# Substitutions in a minibinder for YqeC

The target was the putative selenium-dependent hydroxylase accessory protein YqeC from Fretibacterium.

Target sequence: MGGIGMMSTLQGPEAFFAPFGLGGRELVSLVGGGGKTTLLRTLGQVLARRGTVLLTTTTKMAAGDGPLLLTGEEPAAEGVERIRRALRSQSPLTTAQRHVRDGNREKLEGLLPGAVDRLWEAGAADFVVCEADGARHKPLKAWADWEPPIPGRTTVLCAVLGADRLDEPLTEAHVHRMDRMTEDFGFRPGDPLTPERLAALLESPRGYLKNAPPTPNARRFLLMNRSDLLPAPRAEALARDFLPRLTRALRSWDLLILGSLHALRHDAVLRPERTR

Starting binder sequence: MSEEEREEVKKILKKAKKIERKLDKIKAKLYKLSEKVRDDYELYKEVEEAIWKVRNIIDDIEDVIEILEKML

The predicted pose of the binder on its target:
Amino acid sequence: MGGIGMMSTLQGPEAFFAPFGLGGRELVSLVGGGGKTTLLRTLGQVLARRGTVLLTTTTKMAAGDGPLLLTGEEPAAEGVERIRRALRSQSPLTTAQRHVRDGNREKLEGLLPGAVDRLWEAGAADFVVCEADGARHKPLKAWADWEPPIPGRTTVLCAVLGADRLDEPLTEAHVHRMDRMTEDFGFRPGDPLTPERLAALLESPRGYLKNAPPTPNARRFLLMNRSDLLPAPRAEALARDFLPRLTRALRSWDLLILGSLHALRHDAVLRPERTR
Amino acid sequence: MSEEEREEVKKILKKAKKIERKLDKIKAKLYKLSEKVRDDYELYKEVEEAIWKVRNIIDDIEDVIEILEKML
Repeated sequence: MGGIGMMSTLQGPEAFFAPFGLGGRELVSLVGGGGKTTLLRTLGQVLARRGTVLLTTTTKMAAGDGPLLLTGEEPAAEGVERIRRALRSQSPLTTAQRHVRDGNREKLEGLLPGAVDRLWEAGAADFVVCEADGARHKPLKAWADWEPPIPGRTTVLCAVLGADRLDEPLTEAHVHRMDRMTEDFGFRPGDPLTPERLAALLESPRGYLKNAPPTPNARRFLLMNRSDLLPAPRAEALARDFLPRLTRALRSWDLLILGSLHALRHDAVLRPERTR
Repeated sequence: MSEEEREEVKKILKKAKKIERKLDKIKAKLYKLSEKVRDDYELYKEVEEAIWKVRNIIDDIEDVIEILEKML
């Protein structure tokens, strides 16, 4: 993307993702809470203009309305060929192991991280977007021992959280696995999510860096989503004070966006100096 | 709900969370096993099935935890 003027003339979903600077082949893994499924679908539409796109999950994911291919009991090699064949006319294509019922909702049981890696390595699609974490519909979370199940070949790790929770009290209602947050970080219910506490989560191998790809070349993005829920004075205060303090504390992240997938809007775009 | 009943719910909740923690560790070990057996397709599929069965147990215990938390 050229200078600022070119970015400001782009419209819609393409403009929202322009700061990601995605290349011609990417495996994008989504972690955290506060809009991952919307991100997966919206990014998939954008990338489909540029190449074949496989959408998948390593957890349970809501079934969408788009094309779906279930891998089921098929051998891995035959699954790759079926996916390639389907992608000739159906992109983005969602793939998962099987349908399951989760309460009153129909969901997809995903693939293991190693299976996503094999599809990637076999060149099944130009782009893979993977919902690699569950948050039980909460905008913030901590992680269980098995979470997040991130594919090892991930080239972009995108963490999502709800911007409406920045500088607000941590609560059981807003934090999936609040007990783990207390245990691993010492943060208690009622404590505000300050820039320093968020930086501790973002820089920790028990937080947002947990199970991150071992190679240093994977880029790491944070989307502070749902900024449309913020009154304008709050968004301005976050951009003026919260975000500069956060950015100064980060060493492991390439891009921070305060914005809204719903509104397709950036309220702030920041690029920390990554040294790790 | 009486204070005594509230304390009983807290005790049950603590036990449910301990069970969840053990299940979390089992699932983590199963993921590691799946990588060790990645080249044995039949065994890999059995491990994958175990992973999903454990995940369903985790989902159910988390539902129990949520019910108990709402009572407090």

All structures and effects on binding described here were computed, and none was measured in an experiment.

Step 1. The starting binder, the first reference, received W52Y, N56D and E66D. W52 had rested against target T59, K60, E109 and G110 and hydrogen-bonded to Q97, while N56 had hydrogen-bonded to target K60 and E66 had paired with target R136. The variant ranked better and became the reference. Y52 kept the Q97 bond and settled against target L112, whereas D56 and D66 made little contact. Tyrosine may have suited this partly polar patch, but its effect was not isolated.

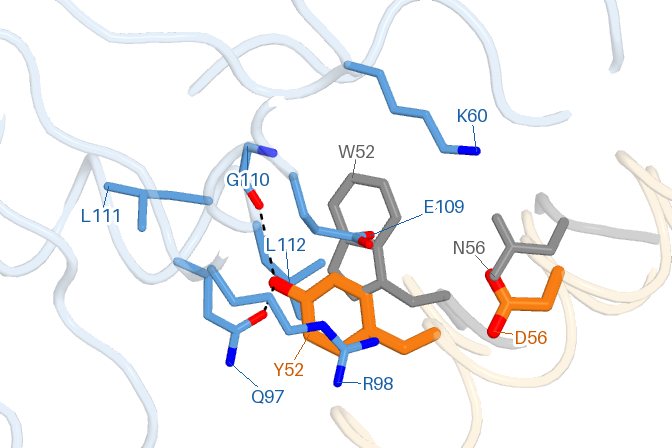
W52Y and N56D are shown near target K60, Q97, E109 and L112, with old side chains gray, new ones orange and target residues blue. These views use one predicted model apiece and draw its polar contacts as dashes; a bond that most other predictions lack is treated as absent in the text.

Step 2. R38Q, Y41W and R55E altered residues that had touched target R118 and E121, P75, and E109, respectively. The calculation disfavored the combination. W41 added contact with target E74, but both arginines' salt bridges disappeared, and E55 put a negative charge beside target E109. The poorer charge pairing was a plausible cause.

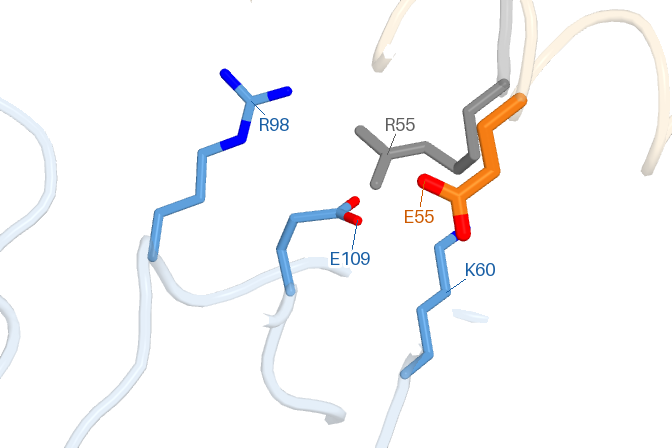
R55E is shown with target K60, R98 and E109.

Step 3. K25R, K27Y and E48D replaced a salt bridge partner of target D145 and residues lying against target W146 and L112. This design came out behind in the prediction. Y27 still met W146, but R25 scarcely reached D145, and the shorter D48 traded L112 for a hydrogen bond to target Q97. Binder Y31 also left target W146 and P149, so looser packing may have contributed.

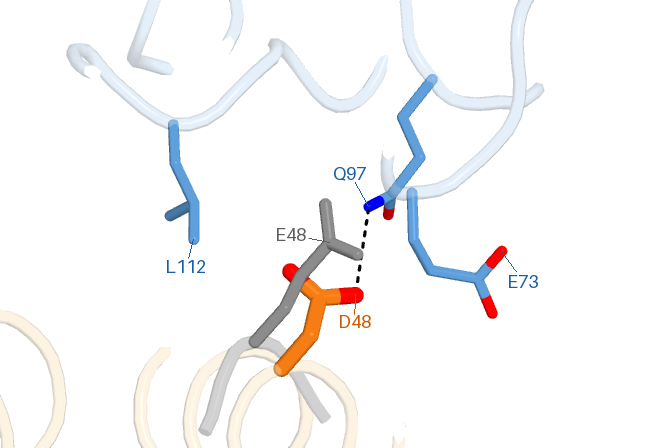
E48D is shown with target E73, Q97 and L112.

Step 4. E62D shortened an acid that had bridged target R136 and R177. The ranking was essentially unchanged, and the reference stayed. D62 paired only with R136, suggesting that reaching both arginines was not essential.

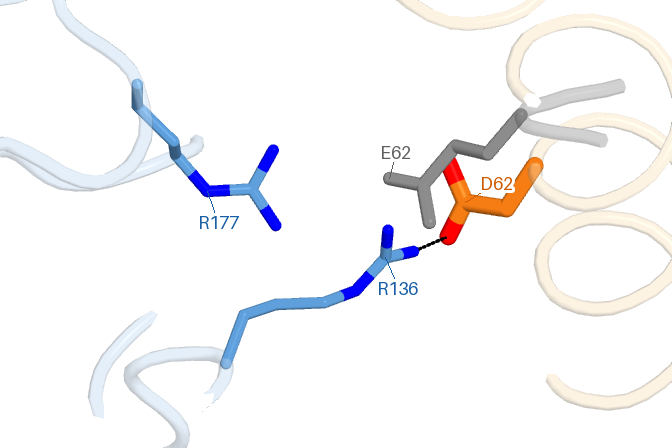
E62D is shown with target R136 and R177.

Step 5. R21H, D24N and Y31F were made together. R21 had formed salt bridges with target D179 and E183, D24 had bonded to target W146 and R180, and Y31 had lain against target P113, W146 and P149. The variant was far less likely to bind, by the model, and no reliable bound arrangement emerged. Losing the complementary charges at 21 and 24 was a reasonable explanation, although F31 could have shared the blame.

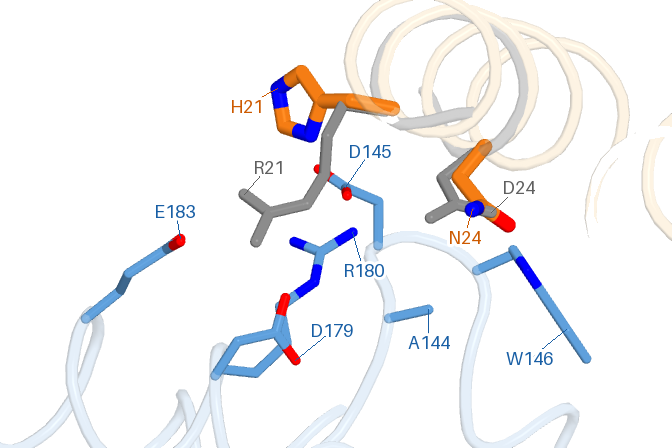
D24N and R21H are overlaid on the earlier design's pose, near target D145, W146, D179, R180 and E183.

Step 6. K17L replaced a lysine that had no lasting contact with the target. It ranked worse. The leucine found no partner either, so the contacts did not explain the result.

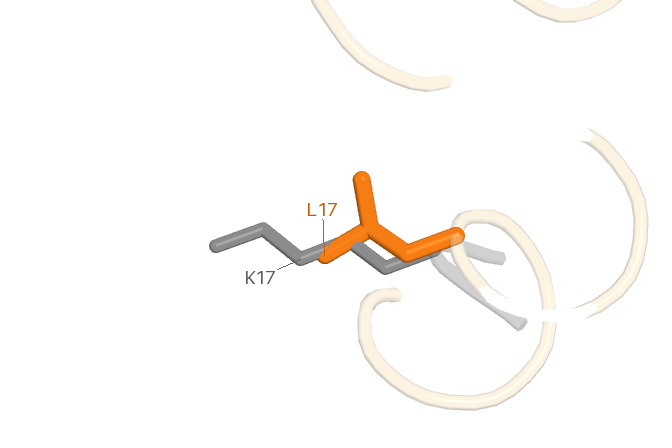
K17L is shown, with no target residue close enough to draw.

Step 7. Y31M exchanged the ring lying against target P113, W146 and P149 for a flexible chain. The prediction placed it about level with the reference, which was retained. M31 kept both prolines but lost W146, suggesting that a nonpolar chain could serve here without a ring or hydroxyl.

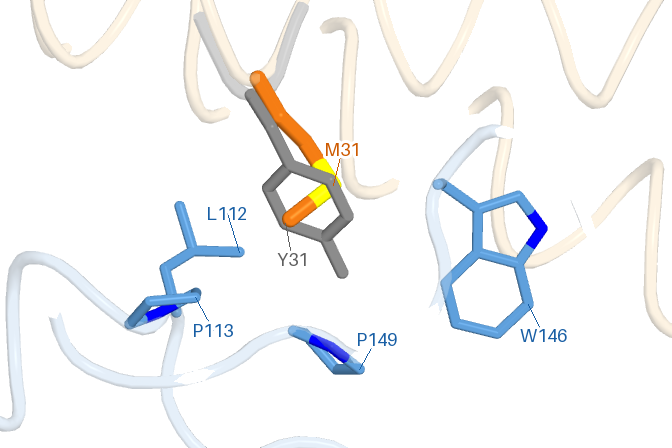
Y31M is shown with target L112, P113, W146 and P149.

Step 8. Y31F was combined with D39Y and I51W. Besides Y31's contacts with the target prolines and W146, D39 had grazed target R118 and I51 had touched target L112. The calculation strongly disfavored this set. F31 retained only P113, and Y39 merely brushed target E121. W51 stayed on L112 while binder Y52 lost it, hinting that the large tryptophan crowded its neighbor.

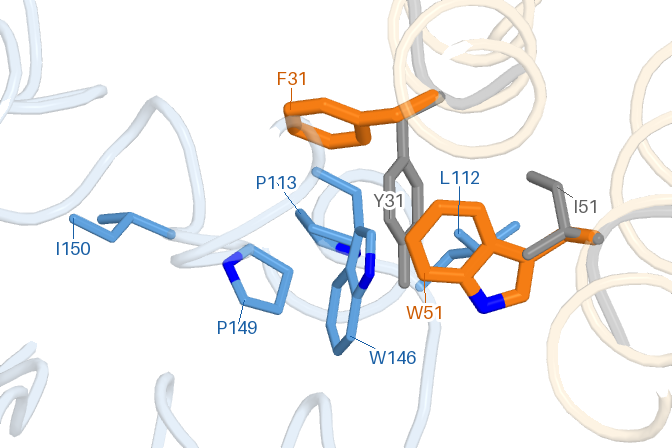
Y31F and I51W are shown with target L112, P113, W146 and P149.

Step 9. A28L enlarged a small residue sitting against target D145 and W146. The variant came out behind in the prediction. Leucine touched the same residues and gained no others, so the space probably suited a smaller side chain.

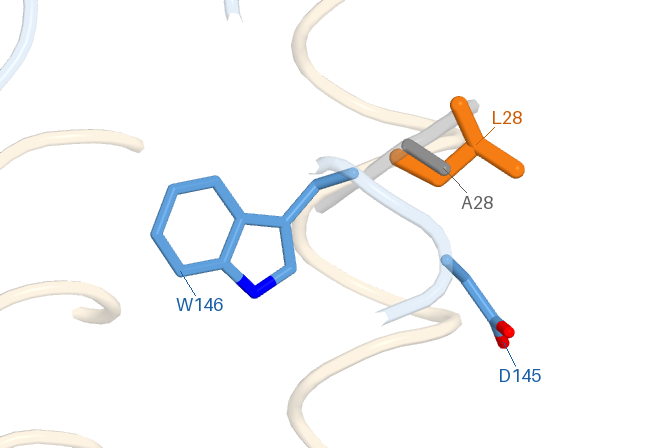
A28L is shown with target D145 and W146.

Step 10. E48Y, I58A and E62A changed residues that had rested on target L112, grazed target W146, and paired with target R136 and R177, respectively. The design ranked far worse, and the model could not place it reliably on the target. Removing an acid from the basic patch, trimming the isoleucine and adding a bulky ring could each have contributed.

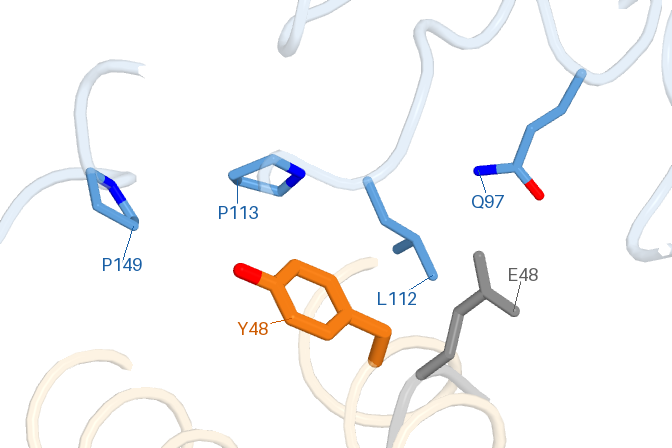
E48Y is shown with target Q97, L112, P113 and P149.

Step 11. K27M replaced a lysine lying against target W146. This variant was more likely to bind, by the model, and became the reference. M27 kept that contact, while binder E20 gained a salt bridge to target R177 and binder Y44 settled on target L112. Methionine probably suited the tryptophan's ring because it offered a flexible chain like lysine's without the charge.

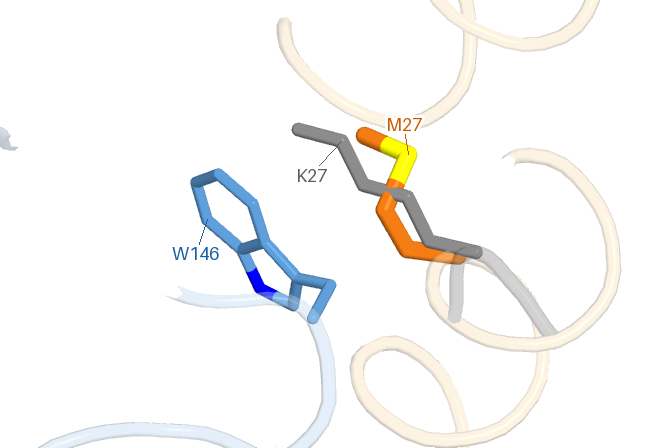
K27M is shown with target W146.

Step 12. M27F, E35L and Y44G came next. M27 had touched target W146, E35 had skimmed target G114, and Y44 had covered target L112 and hydrogen-bonded to R118. The variant fell far behind in the prediction. Neither L35 nor G44 held a contact, and although F27 met W146, binder A28 lost both that residue and target D145. Glycine removed a useful side chain and may have weakened the second helix, while phenylalanine may have displaced the first.

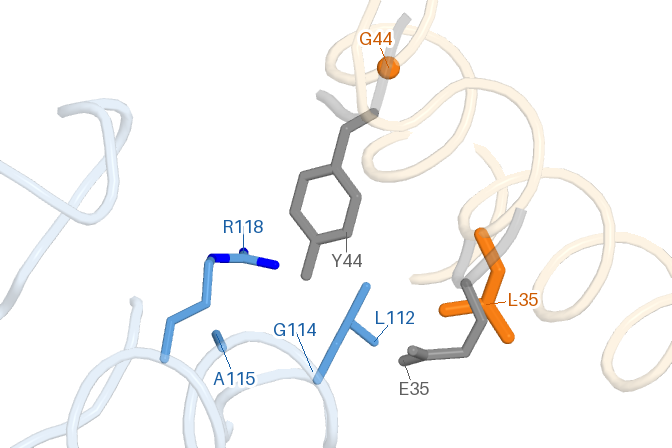
Y44G and E35L are shown with target L112, G114, A115 and R118.

Step 13. K17L and E62D were tried again, together with E69W. In the current reference, K17 had grazed target D179, E62 had bridged target R136 and R177, and E69 had sat near the like-charged target E172. The calculation favored the combination, which became the reference. L17 now lay against D179, D62 rested on R136 and paired with R177, and W69 lay against E172. Binder D66 also gained a salt bridge to target K138. Neither K17L nor E62D had helped alone, so replacing repulsion with packing at 69 was an attractive explanation, but E69W was never tested separately.

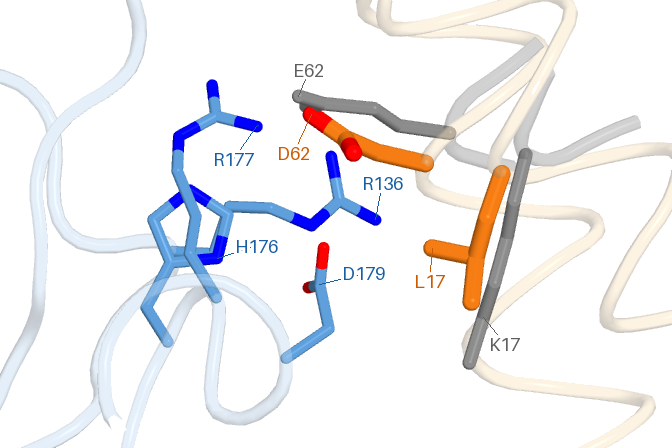
E62D and K17L are shown with target R136, H176, R177 and D179.

Step 14. D24E lengthened an acid that had nestled against target A144, D145 and W146, hydrogen-bonding to W146 and pairing with R180. It ranked worse. E24 added a salt bridge to target R177 but lost the W146 hydrogen bond, and binder I58 also left W146. The shorter acid's fit apparently mattered more than an extra charge pair.

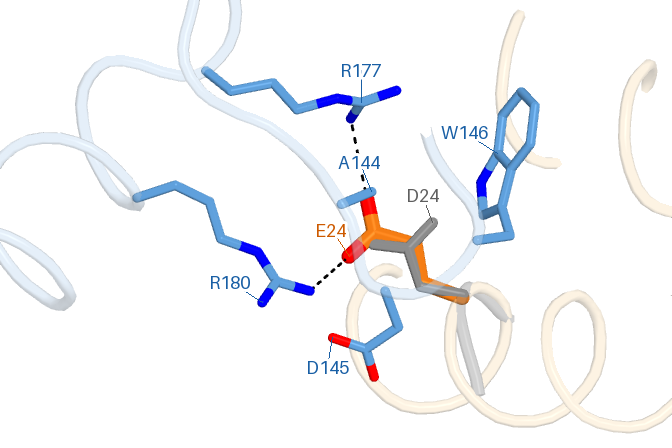
D24E is shown with target A144, D145, W146, R177 and R180.

Step 15. A28S, D56Y and D66G altered the alanine against target D145 and W146, an acid by then paired with target K60, and another paired with target R136 and K138. The variant was less likely to bind, by the model. S28 hydrogen-bonded to the W146 backbone and Y56 to target R98 and E109, while G66 made no lasting contact. The new bonds probably did not make up for the lost salt bridges and a glycine within the helix.

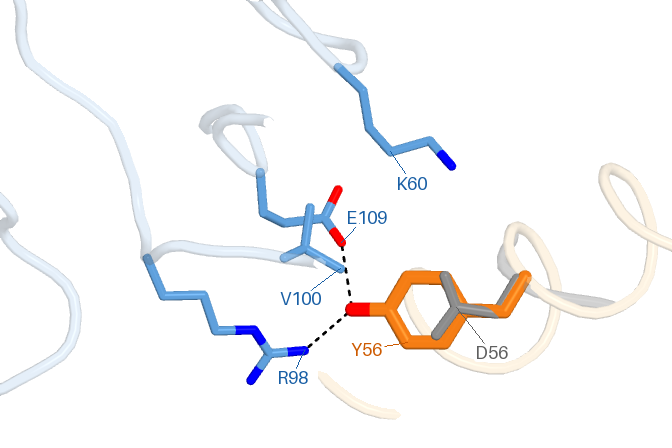
D56Y is shown with target K60, R98, V100 and E109.

Step 16. M27F was combined with E48K and D63P. M27 had touched target W146, E48 had contacted target Q97 and L112, and D63 had paired with target R136. The design ranked far worse. F27 and K48 kept their partners, but binder Y31 lost W146, and P63 only rested against R136. Proline removed a salt bridge and probably distorted the helix, though the other substitutions may also have mattered.

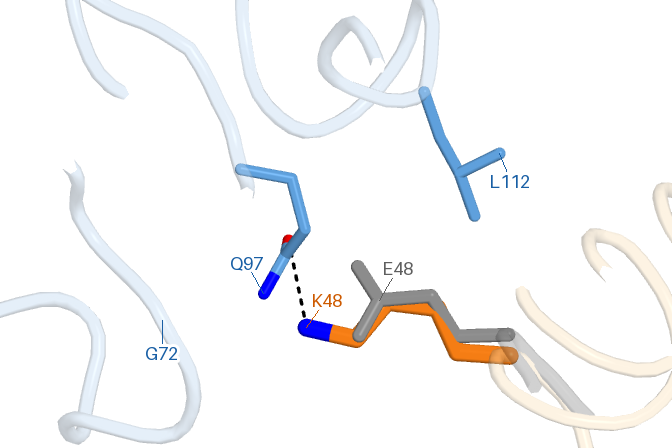
E48K is shown with target G72, Q97 and L112.

Step 17. Y41H, Y44I and D62G replaced residues that had touched target E74 and P75, L112 and R118, and R136 and R177, respectively. The calculation disfavored them. H41 lost its contacts, I44 kept L112 but could not hydrogen-bond to R118, and G62 hardly reached R136. Losses spread along the second helix likely added up.

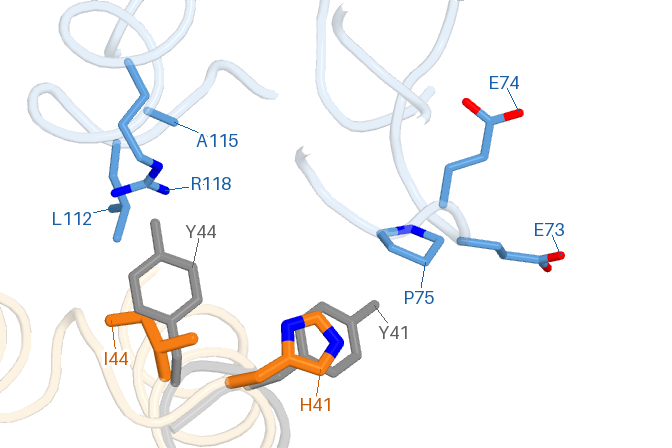
Y44I and Y41H are shown with target E74, P75, L112 and R118.

The best design was the reference from step 13, carrying K17L, K27M, W52Y, N56D, E62D, E66D and E69W. It ranked far better than the start, with a confidently predicted interface.

Final binder sequence: MSEEEREEVKKILKKALKIERKLDKIMAKLYKLSEKVRDDYELYKEVEEAIYKVRDIIDDIDDVIDILWKML

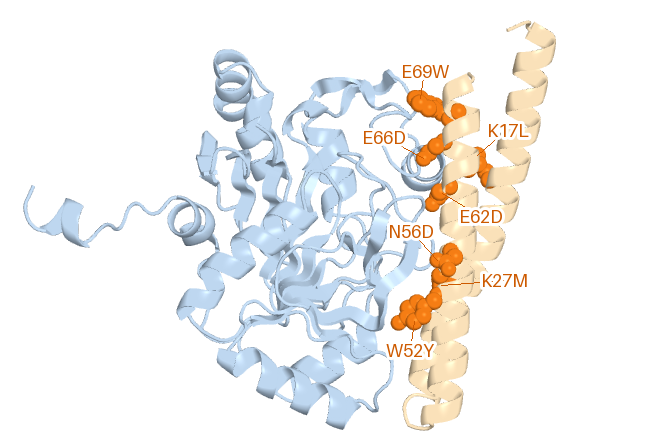
The final complex is shown with the target pale blue, the binder pale orange and side chains that differ from the start as orange spheres.

The predictions favored a close fit around target W146: a short acid at binder position 24, methionine at 27, alanine at 28, and tyrosine or methionine at 31. Designs that ranked well also covered target L112 with binder Y44, E48, I51 and Y52, and kept binder Y41 against target P75. Complementary charges surrounded this packing, with binder R21 facing target D179 and E183, binder R55 facing target E109, and acids at 56, 59, 62, 63 and 66 facing target K60, R136, K138 and R177. Binder W69 against target E172 belonged to a favored combination.

The calculations argued against lengthening D24 or replacing A28 with leucine, each of which was tested alone. With less certainty, because they came in groups, they also argued against aromatic rings at 27, phenylalanine at 31, tryptophan at 51, removing paired charges, and placing glycine or proline in the second helix.